# Shaping a nanobody against a bacterial sensor histidine kinase

The target is a sensor histidine kinase from Methylobacterium organophilum, possibly just one domain of it. The site is a surface of β-strands and adjoining loops, mostly polar and charged, with a small hydrophobic patch.

Target sequence: MTERFQRSRLVELEAENATLRGRLAAVEADLAASEGEAVSVAESERAFRNTLAVIRAIIRHSLVTSRSADDFATHLIGRVDAVARVHQLASNAGSDQHDLHSLIADELLVHLVREGERLHLSGPRILLQPKSAELLALAIHELAANAVEHGALGSPEGEARVTWSVSPPDGQGVPTLAIQWRERGPGGLPRPCHHGFGTEVLKQTLAYVLQARAQLEWEETGLSCLIQIPLTSRIGRLTP

Starting nanobody: EVQLVESGGGLVQAGGSLRLSCVASGITLSNNLLAWYRQPPGNERDWVATIFGSDTNYADSVKGRFTVSRDNAKNTLYLQMNSLEPEDTATYYCWDSFNNIWGQGTLVTVSS

Folding the sequences together gives this model.
């Protein structure tokens, strides 16, 4: 049964991929017709390729972890939208594009959870490279969706606290960005126990692409999650 | 009032042992990412050890000699330091990275 569902969904996604490729070709043709910005076109094309790689990874891992066609479709849209929000922020002039604080705040706002009310954010200013921003937005989306659907943020009095820090360099070592997600809700919350897409993103996708490490601890009051990322220039940078 | 207070430092002979304690008040250490750092005289602050849940990591210079642990019931972080060397002389600080709070430090002096 799961095998037939996965094959049927793959055919549907391949058709959608072909449609998106057609739309992309049309956009590229319009861009090429614009005046004199060949360098800008090359940079935009590389950014599209990187984003498509992230989307392909989302599709592959969602297909392996989904339980039904409806489950797959509903969550795939949310995951793709999380990636798209990163690009929308970058194109809106005057904002801190790829700022970690803003990225977390925006993802939680999609779930109607506002900073200063039920969400508390604290940490130094980190500017993320585009690929890192996309993957972290996806990870935060999965944490937020889980907290609302199964965790502390499903209760009106429940809260989430997200802090991040940069460990000082140790001799010649690379600094580590540590992001700590902490839910606090009423006691007796059911423990999320499914190995799903969110767990795959946190433990496998982040590890493979960002060389990150994720650790999850479930408490009666909600999830505690630590994400540790080597903060190289390829990932991002700490700013004063 | 939120604070971390280190204790257990002092003067010790090379080869000796000390156990440092870091007691939290006003916050719960829980499963926070916690660390020990040290600042040798006239030098920069160096990372020593980190603990999150049951997972521990150590700087190469202290691996095998130092052990970090946590007692959540006592809201206390520990650093057991064995086989001390004069190069371990430093002010030792605990850090709760989740709350971004440092202790005031405890001095460890290792004499030859």
């Amino acid at each position: 049964m799961t095998e037939r569902f996965q094959r049927s969904r793959l055919v549907e996604l391949e058709a959608e991929n072909a449609t998106l490729r057609g739309r992309l070709a049309a956009v590229e043709a319009d861009l090429a017709a614009s005046e004199g910005e060949a360098v800008s076109v090359a940079e935009s094309e590389r950014a599209f390729r990187n984003t498509l790689a992230v989307i392909r990874a989302i599709i592959r891992h969602s297909l392996v972890t989904s339980r039904s066609a409806d489950d797959f479709a509903t969550h795939l849209i949310g995951r793709v939208d999380a990636v798209a929000r990163v690009h929308q922020l970058a194109s809106n002039a005057g904002s801190d594009q790829h700022d970690l604080h803003s990225l977390i705040a925006d993802e939680l706002l999609v779930h109607l959870v506002r900073e200063g009310e039920r969400l508390h954010l604290s940490g130094p200013r980190i500017l993320l490279q585009p690929k890192s921003a996309e993957l972290l937005a996806l990870a935060i989306h999965e944490l937020a969706a889980n907290a609302v659907e199964h965790g502390a943020l499903g209760s009106p009095e429940g809260e989430a606290r997200v802090t991040w820090s940069v460990s000082p360099p140790d001799g010649q070592g690379v600094p580590t960005l540590a992001i700590q997600w902490r839910e606090r809700g009423p006691g007796g919350l059911p423990r999320p126990c499914h190995h799903g897409f969110g767990t795959e993103v946190l433990k496998q996708t982040l590890a493979y692409v960002l060389q990150a490490r994720a650790q999850l601890e479930w408490e009666e009051t909600g999830l505690s999650c630590l994400i540790q990322i080597p903060l190289t220039s390829r990932i991002g940078r700490l700013t004063p | 009032e939120v604070q971390l207070v280190e204790s257990g430092g002092g003067l010790v002979q090379a080869g000796g042992s000390l156990r440092l304690s870091c007691v939290a008040s006003g916050i719960t250490l829980s499963n926070n990412l916690l660390a020990w750092y040290r600042q040798p005289p006239g030098n920069e602050r160096d990372w020593v050890a980190t603990i999150f849940g049951s997972d521990t990591n150590y700087a190469d210079s202290v691996k095998g000699r130092f052990t970090v642990s946590r007692d959540n019931a006592k809201n206390t972080l520990y650093l057991q330091m064995n086989s001390l060397e004069p190069e371990d002389t430093a002010t030792y600080y605990c850090w709760d990275s989740f709350n971004n709070i440092w202790g005031q430090g405890t001095l460890v002096t290792v004499s030859s």

Every structure and binding outcome here is a computational estimate, and none has been measured. Numbering is sequential along each chain rather than by an antibody scheme; residues named from 161 upward are the target's, and the rest are the binder's.

At the start, CDR1 residues N31 and N32 hydrogen-bond to target E219 and R182, while L33 rests against L226. In CDR2, F52 lies on Q215 and L226, and D55 forms a salt bridge with R213. In CDR3, F98 sits among R161, T163, Q180 and R182, while S97 and N99 hydrogen-bond to Q180 and R161.

## Step 1: F98Y

What does adding a hydroxyl to the CDR3 phenylalanine do?

Prediction: F98Y is expected to hurt, so the starting design remains the running best. Tyrosine touches the same target residues, but its backbone hydrogen bond to T163 disappears, as does the bond from N99 to R161. Accommodating the hydroxyl may shift the loop.

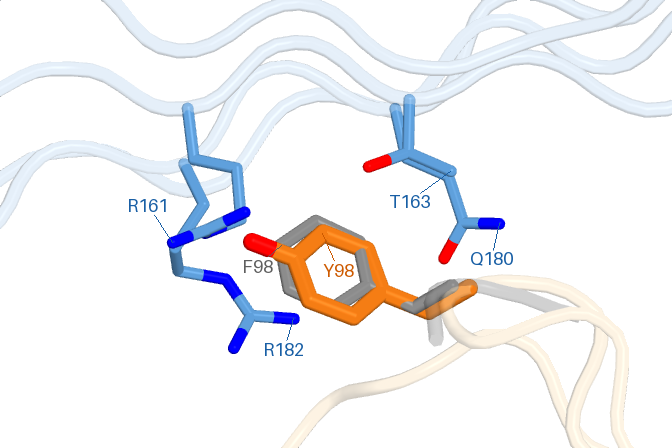
F98Y beside target R161, T163, Q180 and R182, with the old side chain gray, the new one orange and target residues blue. Throughout, dashed lines are the polar contacts of just the one model drawn; the discussion ignores those that don't recur across predictions.

## Step 2: F52I/G53F

Can the aromatic ring in CDR2 move along by one position?

Prediction: By the model, F52I/G53F is far less likely to bind. F52 covers Q215 and L226 and G53 grazes E217, whereas the variant cannot be placed reliably. Either losing the ring at 52 or crowding position 53 could be responsible.

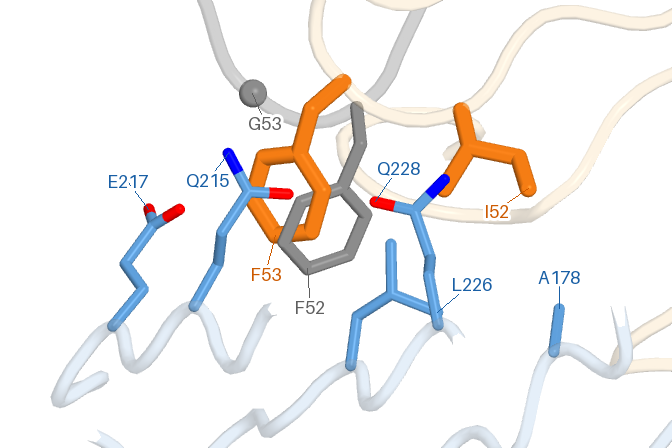
F52I/G53F near target Q215, E217 and L226.

## Step 3: G53N

What if that glycine alone becomes asparagine?

Prediction: G53N is expected to help, and it joins the running best. A glancing contact with target E217 becomes a hydrogen bond, plausibly because the amide can donate to the carboxylate. Nearby, D55 trades its packing against Q215 for a hydrogen bond.

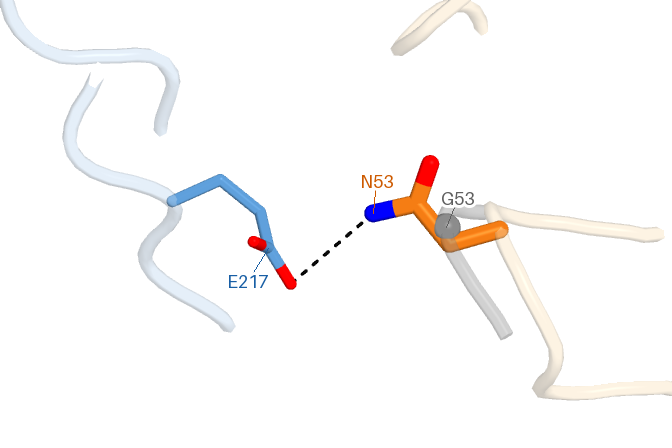
G53N beside target E217.

## Step 4: N53T/S97Q/F98L

How does threonine at 53 fare alongside glutamine and leucine in CDR3?

Prediction: The combination is expected to hurt badly. T53 touches E217 without hydrogen-bonding, L98 loses T163, and N99 releases R161. Q97 keeps the bond to Q180 and adds others to T163, S165 and the backbone of A178, but these gains apparently cannot offset the losses.

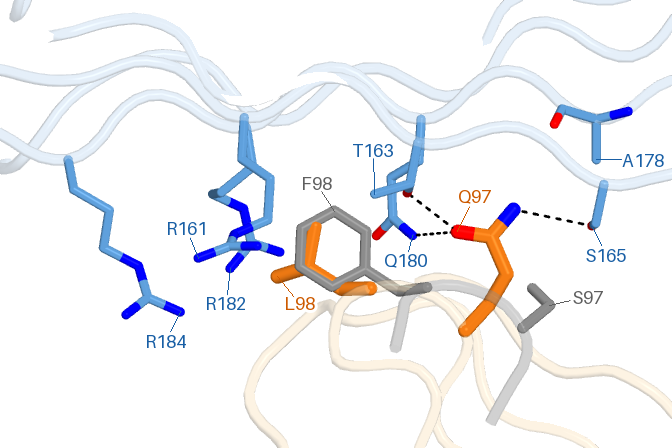
F98L and S97Q among target R161, T163, S165, A178, Q180 and R182.

## Step 5: N31D/S97L/F98W

What happens with an acid in CDR1 and larger hydrophobic side chains in CDR3?

Prediction: Binding becomes much less likely in the model, which finds no dependable arrangement. Aspartate might repel E219, a partner of N31; leucine cannot reproduce serine's hydrogen bond to Q180; and tryptophan may overfill the space around F98. Their effects cannot be separated.

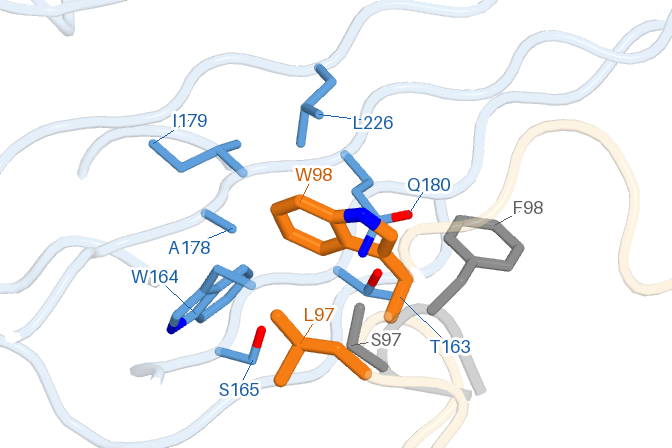
F98W and S97L laid onto the earlier design's pose, near target T163, S165, A178 and Q180.

## Step 6: N32H/F52Y/N99R

Suppose each CDR receives a larger side chain: what follows?

Prediction: N32H/F52Y/N99R is expected to do considerable harm, and its position on the target is uncertain. Arginine replaces a hydrogen-bond partner of R161 with a like charge, which may repel it. The other substitutions could disturb N32's bond to R182 and F52's fit against Q215 and L226.

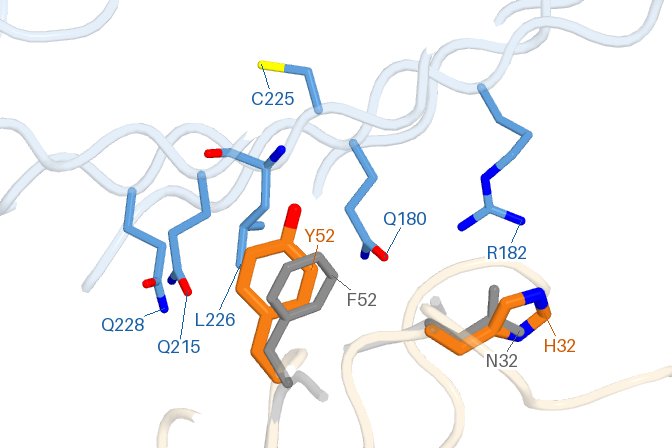
F52Y and N32H overlaid on the earlier design's pose, near target R182, Q215 and L226.

## Step 7: N53Q

Does it matter if the amide at 53 reaches one carbon farther?

Prediction: N53Q is less likely to bind, by the model. The hydrogen bond to E217 fades to a marginal contact. Since the functional group is the same, side-chain length and geometry probably make the difference.

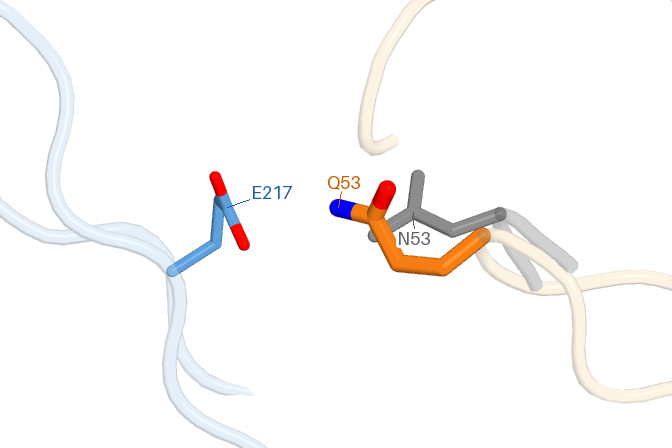
N53Q next to target E217.

## Step 8: F52W/N99D

What about a larger ring at 52 together with an acid at 99?

Prediction: This pair is expected to help, making F52W/G53N/N99D the running best. W52 keeps Q215 and L226 and spreads across L216, E217, S224 and C225, as a broad, flat ring can on neighbouring strands. D99 turns the hydrogen bond with R161 into a salt bridge. Either or both may supply the gain.

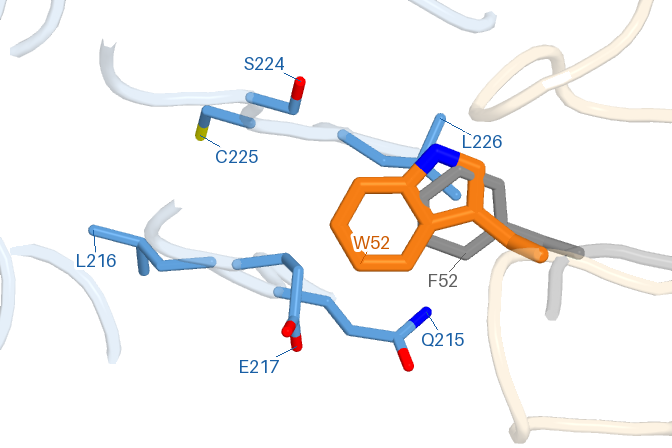
F52W against target Q215, L216, E217, S224, C225 and L226.

## Step 9: L33Q/W52F/F98W

What if the rings at 52 and 98 trade places while 33 turns polar?

Prediction: The model makes this variant far less likely to bind and gives it no trustworthy placement. Phenylalanine presumably surrenders W52's wider coverage, glutamine may suit hydrophobic L226 less than leucine does, and W98 could disrupt the fit at T163.

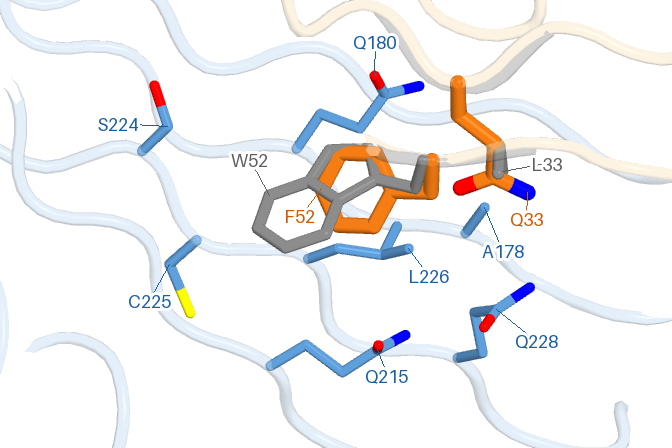
W52F and L33Q laid onto the earlier design's pose, near target Q180, Q215 and L226.

## Step 10: S97R/F98H

How do arginine and histidine fare in CDR3?

Prediction: S97R/F98H is expected to hurt severely, and no clear binding geometry emerges. S97 and F98 both contact Q180, close to target R161 and R182. A long, positive side chain may be unwelcome there, and histidine offers a smaller, more polar ring.

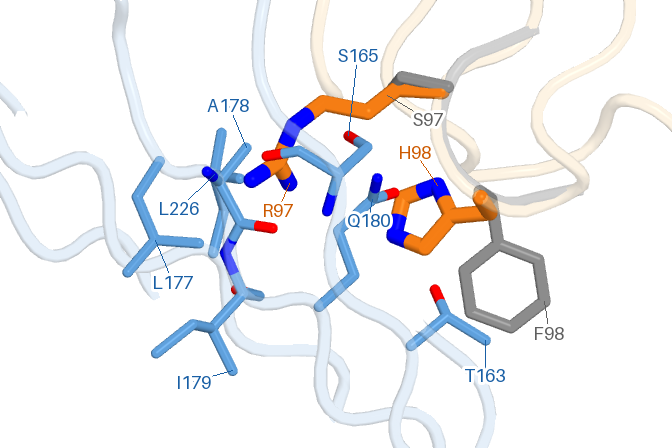
S97R/F98H superimposed on the earlier design's pose, near target T163, S165 and Q180.

## Step 11: N31K/L33Y/D99Y

What do a lysine at 31 and tyrosines at 33 and 99 bring?

Prediction: By the model, they make binding much less likely. K31 gains a salt bridge with E219, and Y33 adds contact with A178 and a hydrogen bond to Q228. Y99, however, loses the salt bridge to R161 and finds no stable partner. That loss or the bulk at 33 may matter, but the contacts do not readily explain so large a decline.

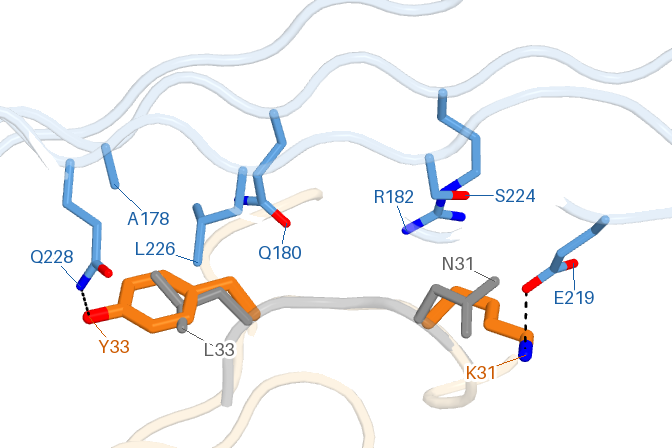
L33Y and N31K near target A178, Q180, E219, L226 and Q228.

## Step 12: D55E/A59M/F98N

What comes of lengthening residues 55 and 59 while putting an amide at 98?

Prediction: These substitutions are expected to hurt greatly, leaving the complex unresolved. Asparagine lacks the broad surface that F98 lays against the target, and glutamate may misalign the bonds D55 makes with R213 and Q215. A59 has no persistent contact to lose.

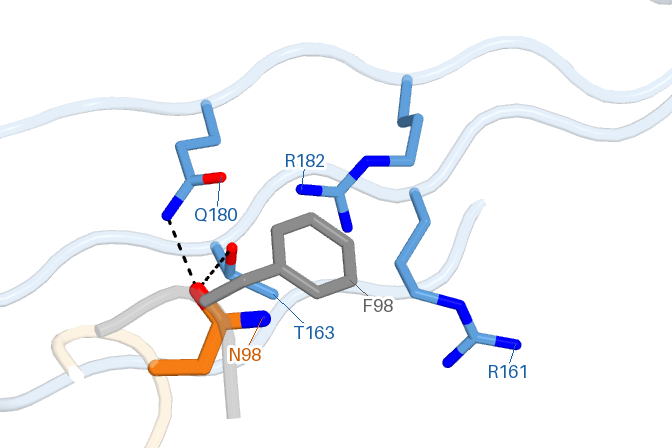
F98N among target R161, T163, Q180 and R182.

## Step 13: N32D/W52F/S97R

How does an acid at 32 combine with phenylalanine at 52 and arginine at 97?

Prediction: The variant is far less likely to bind, according to the model, which cannot settle its orientation. D32 could in principle pair with R182, the partner of N32. Any such benefit may be outweighed by the smaller ring at 52 or by arginine crowding Q180.

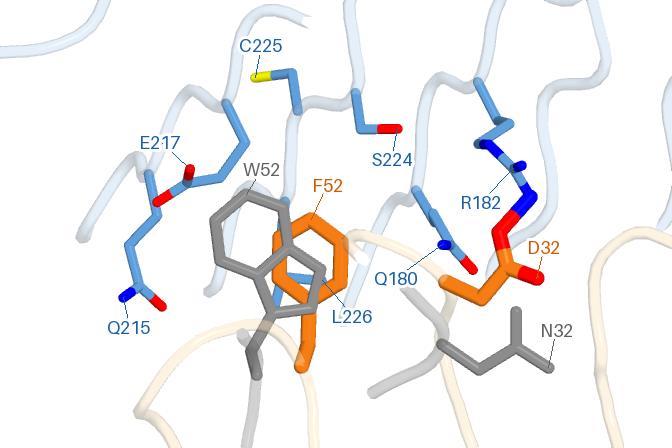
W52F and N32D near target R182, Q215, E217 and L226.

## Step 14: N31R/S97T/D99N

What if 31 becomes arginine, 97 becomes threonine and 99 returns to asparagine?

Prediction: Together they are expected to help, and the running best becomes N31R/F52W/G53N/S97T. R31 keeps the backbone bond to R182 and lies against R182 and E219, while T97 preserves the bond to Q180. Yet R31 loses the hydrogen bond to E219 and brings like charge near R182, N99 only brushes R161, and N53 loses its packing against E217. Added surface at 31 or a stiffer CDR3 might compensate, but the contacts leave the gain largely unexplained.

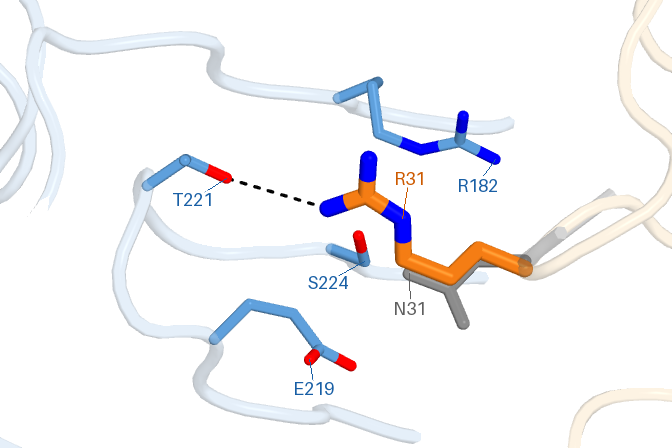
N31R near target R182, E219, T221 and S224.

## Step 15: L33Q/F98W

With W52 retained, how do the other substitutions from step 9 behave?

Prediction: L33Q/F98W is expected to hurt sharply, again without a reliable placement. The pair is therefore damaging even with W52 present, perhaps by disturbing L33 against L226, F98 against T163, or both.

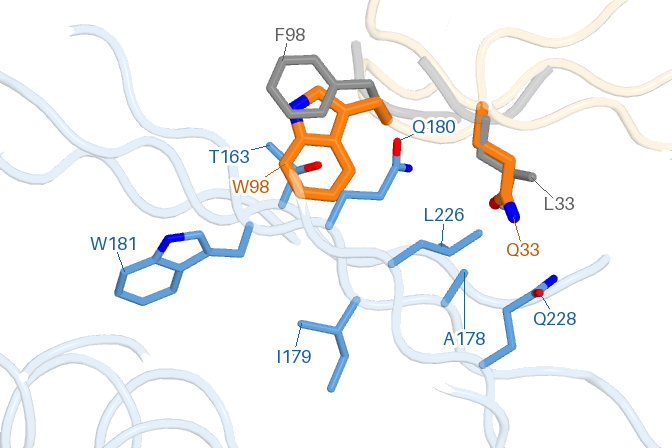
L33Q/F98W laid onto the earlier design's pose, near target T163, Q180 and L226.

## Step 16: S30Q/L33I

What does CDR1 make of glutamine at 30 and leucine's isomer at 33?

Prediction: Modelled binding becomes far less likely, and no convincing complex forms. S30 only skims R182, whereas L33 contacts L226 and bonds to Q180 through its backbone. Isoleucine branches nearer the backbone and may upset that fit, though Q30 could also contribute.

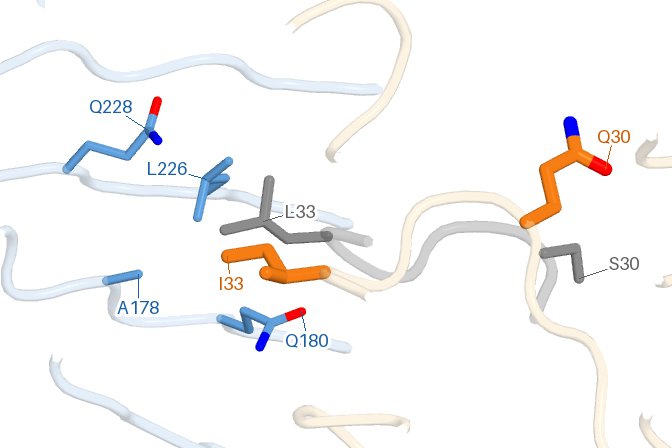
S30Q/L33I near target A178, Q180, L226 and Q228.

## Step 17: N32D/F98L

What results from pairing aspartate at 32 with leucine at 98?

Prediction: N32D/F98L is expected to hurt a great deal. D32 forms a salt bridge with R182, but L98 touches only T163, giving up the backbone bond and the contacts with R161, Q180 and R182. R31 also leaves E219. The lost packing probably outweighs the new charge pair.

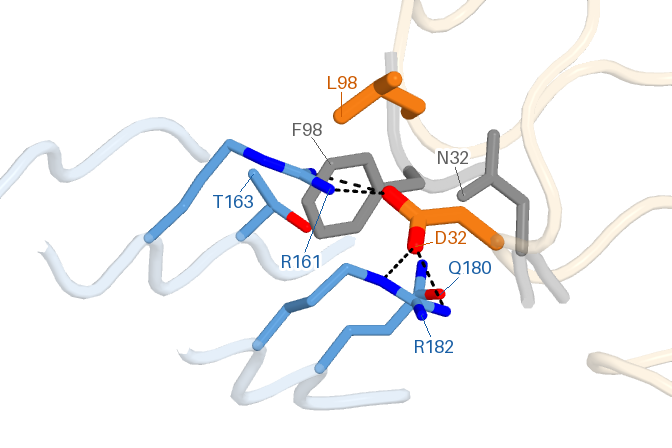
N32D/F98L among target R161, T163, Q180 and R182.

## The resulting design: N31R/F52W/G53N/S97T

The overall best comes from step 14. By the model, it is far more likely to bind than the starting nanobody, and its interface is predicted with confidence.

Final sequence: EVQLVESGGGLVQAGGSLRLSCVASGITLSRNLLAWYRQPPGNERDWVATIWNSDTNYADSVKGRFTVSRDNAKNTLYLQMNSLEPEDTATYYCWDTFNNIWGQGTLVTVSS

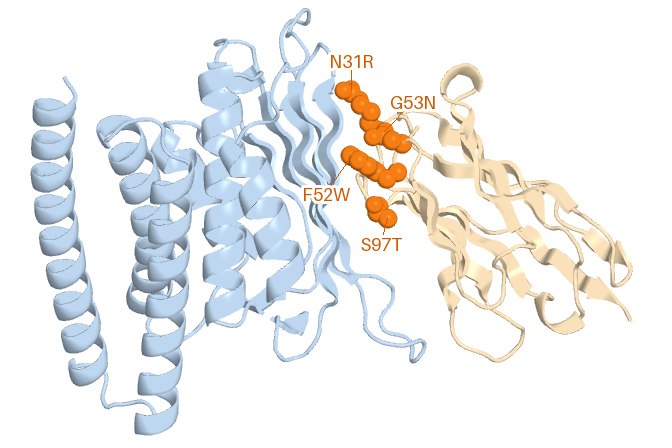
The final complex, with the target pale blue, the binder pale orange and side chains that differ from the start as orange spheres.

## What this target wants from a binder

The predictions favor aromatic rings against the target's strands: phenylalanine at 98, with its backbone bond to T163, and tryptophan at 52, across Q215, E217 and L226. Every variant that replaces F98 fares worse, although only tyrosine is tested alone, and W52 arrives with another substitution.

Around these rings, the favored designs keep leucine at 33 against L226, asparagine at 32 beside R182, aspartate at 55 paired with R213, and a small hydroxyl side chain at 97 for Q180. Asparagine at 53 outperforms glycine and glutamine, though its bond to E217 is not evident in the final complex. Arginine is accommodated at 31, as is asparagine or aspartate at 99. Binder Y37, W95 and W102 extend the interface to target P168.

The predictions argue against replacing F98 and, on the evidence of combined substitutions only, against replacing L33 or putting bulky or positive side chains at 97 and 99. They favor preserving the central fit over adding hydrogen bonds or salt bridges at its expense.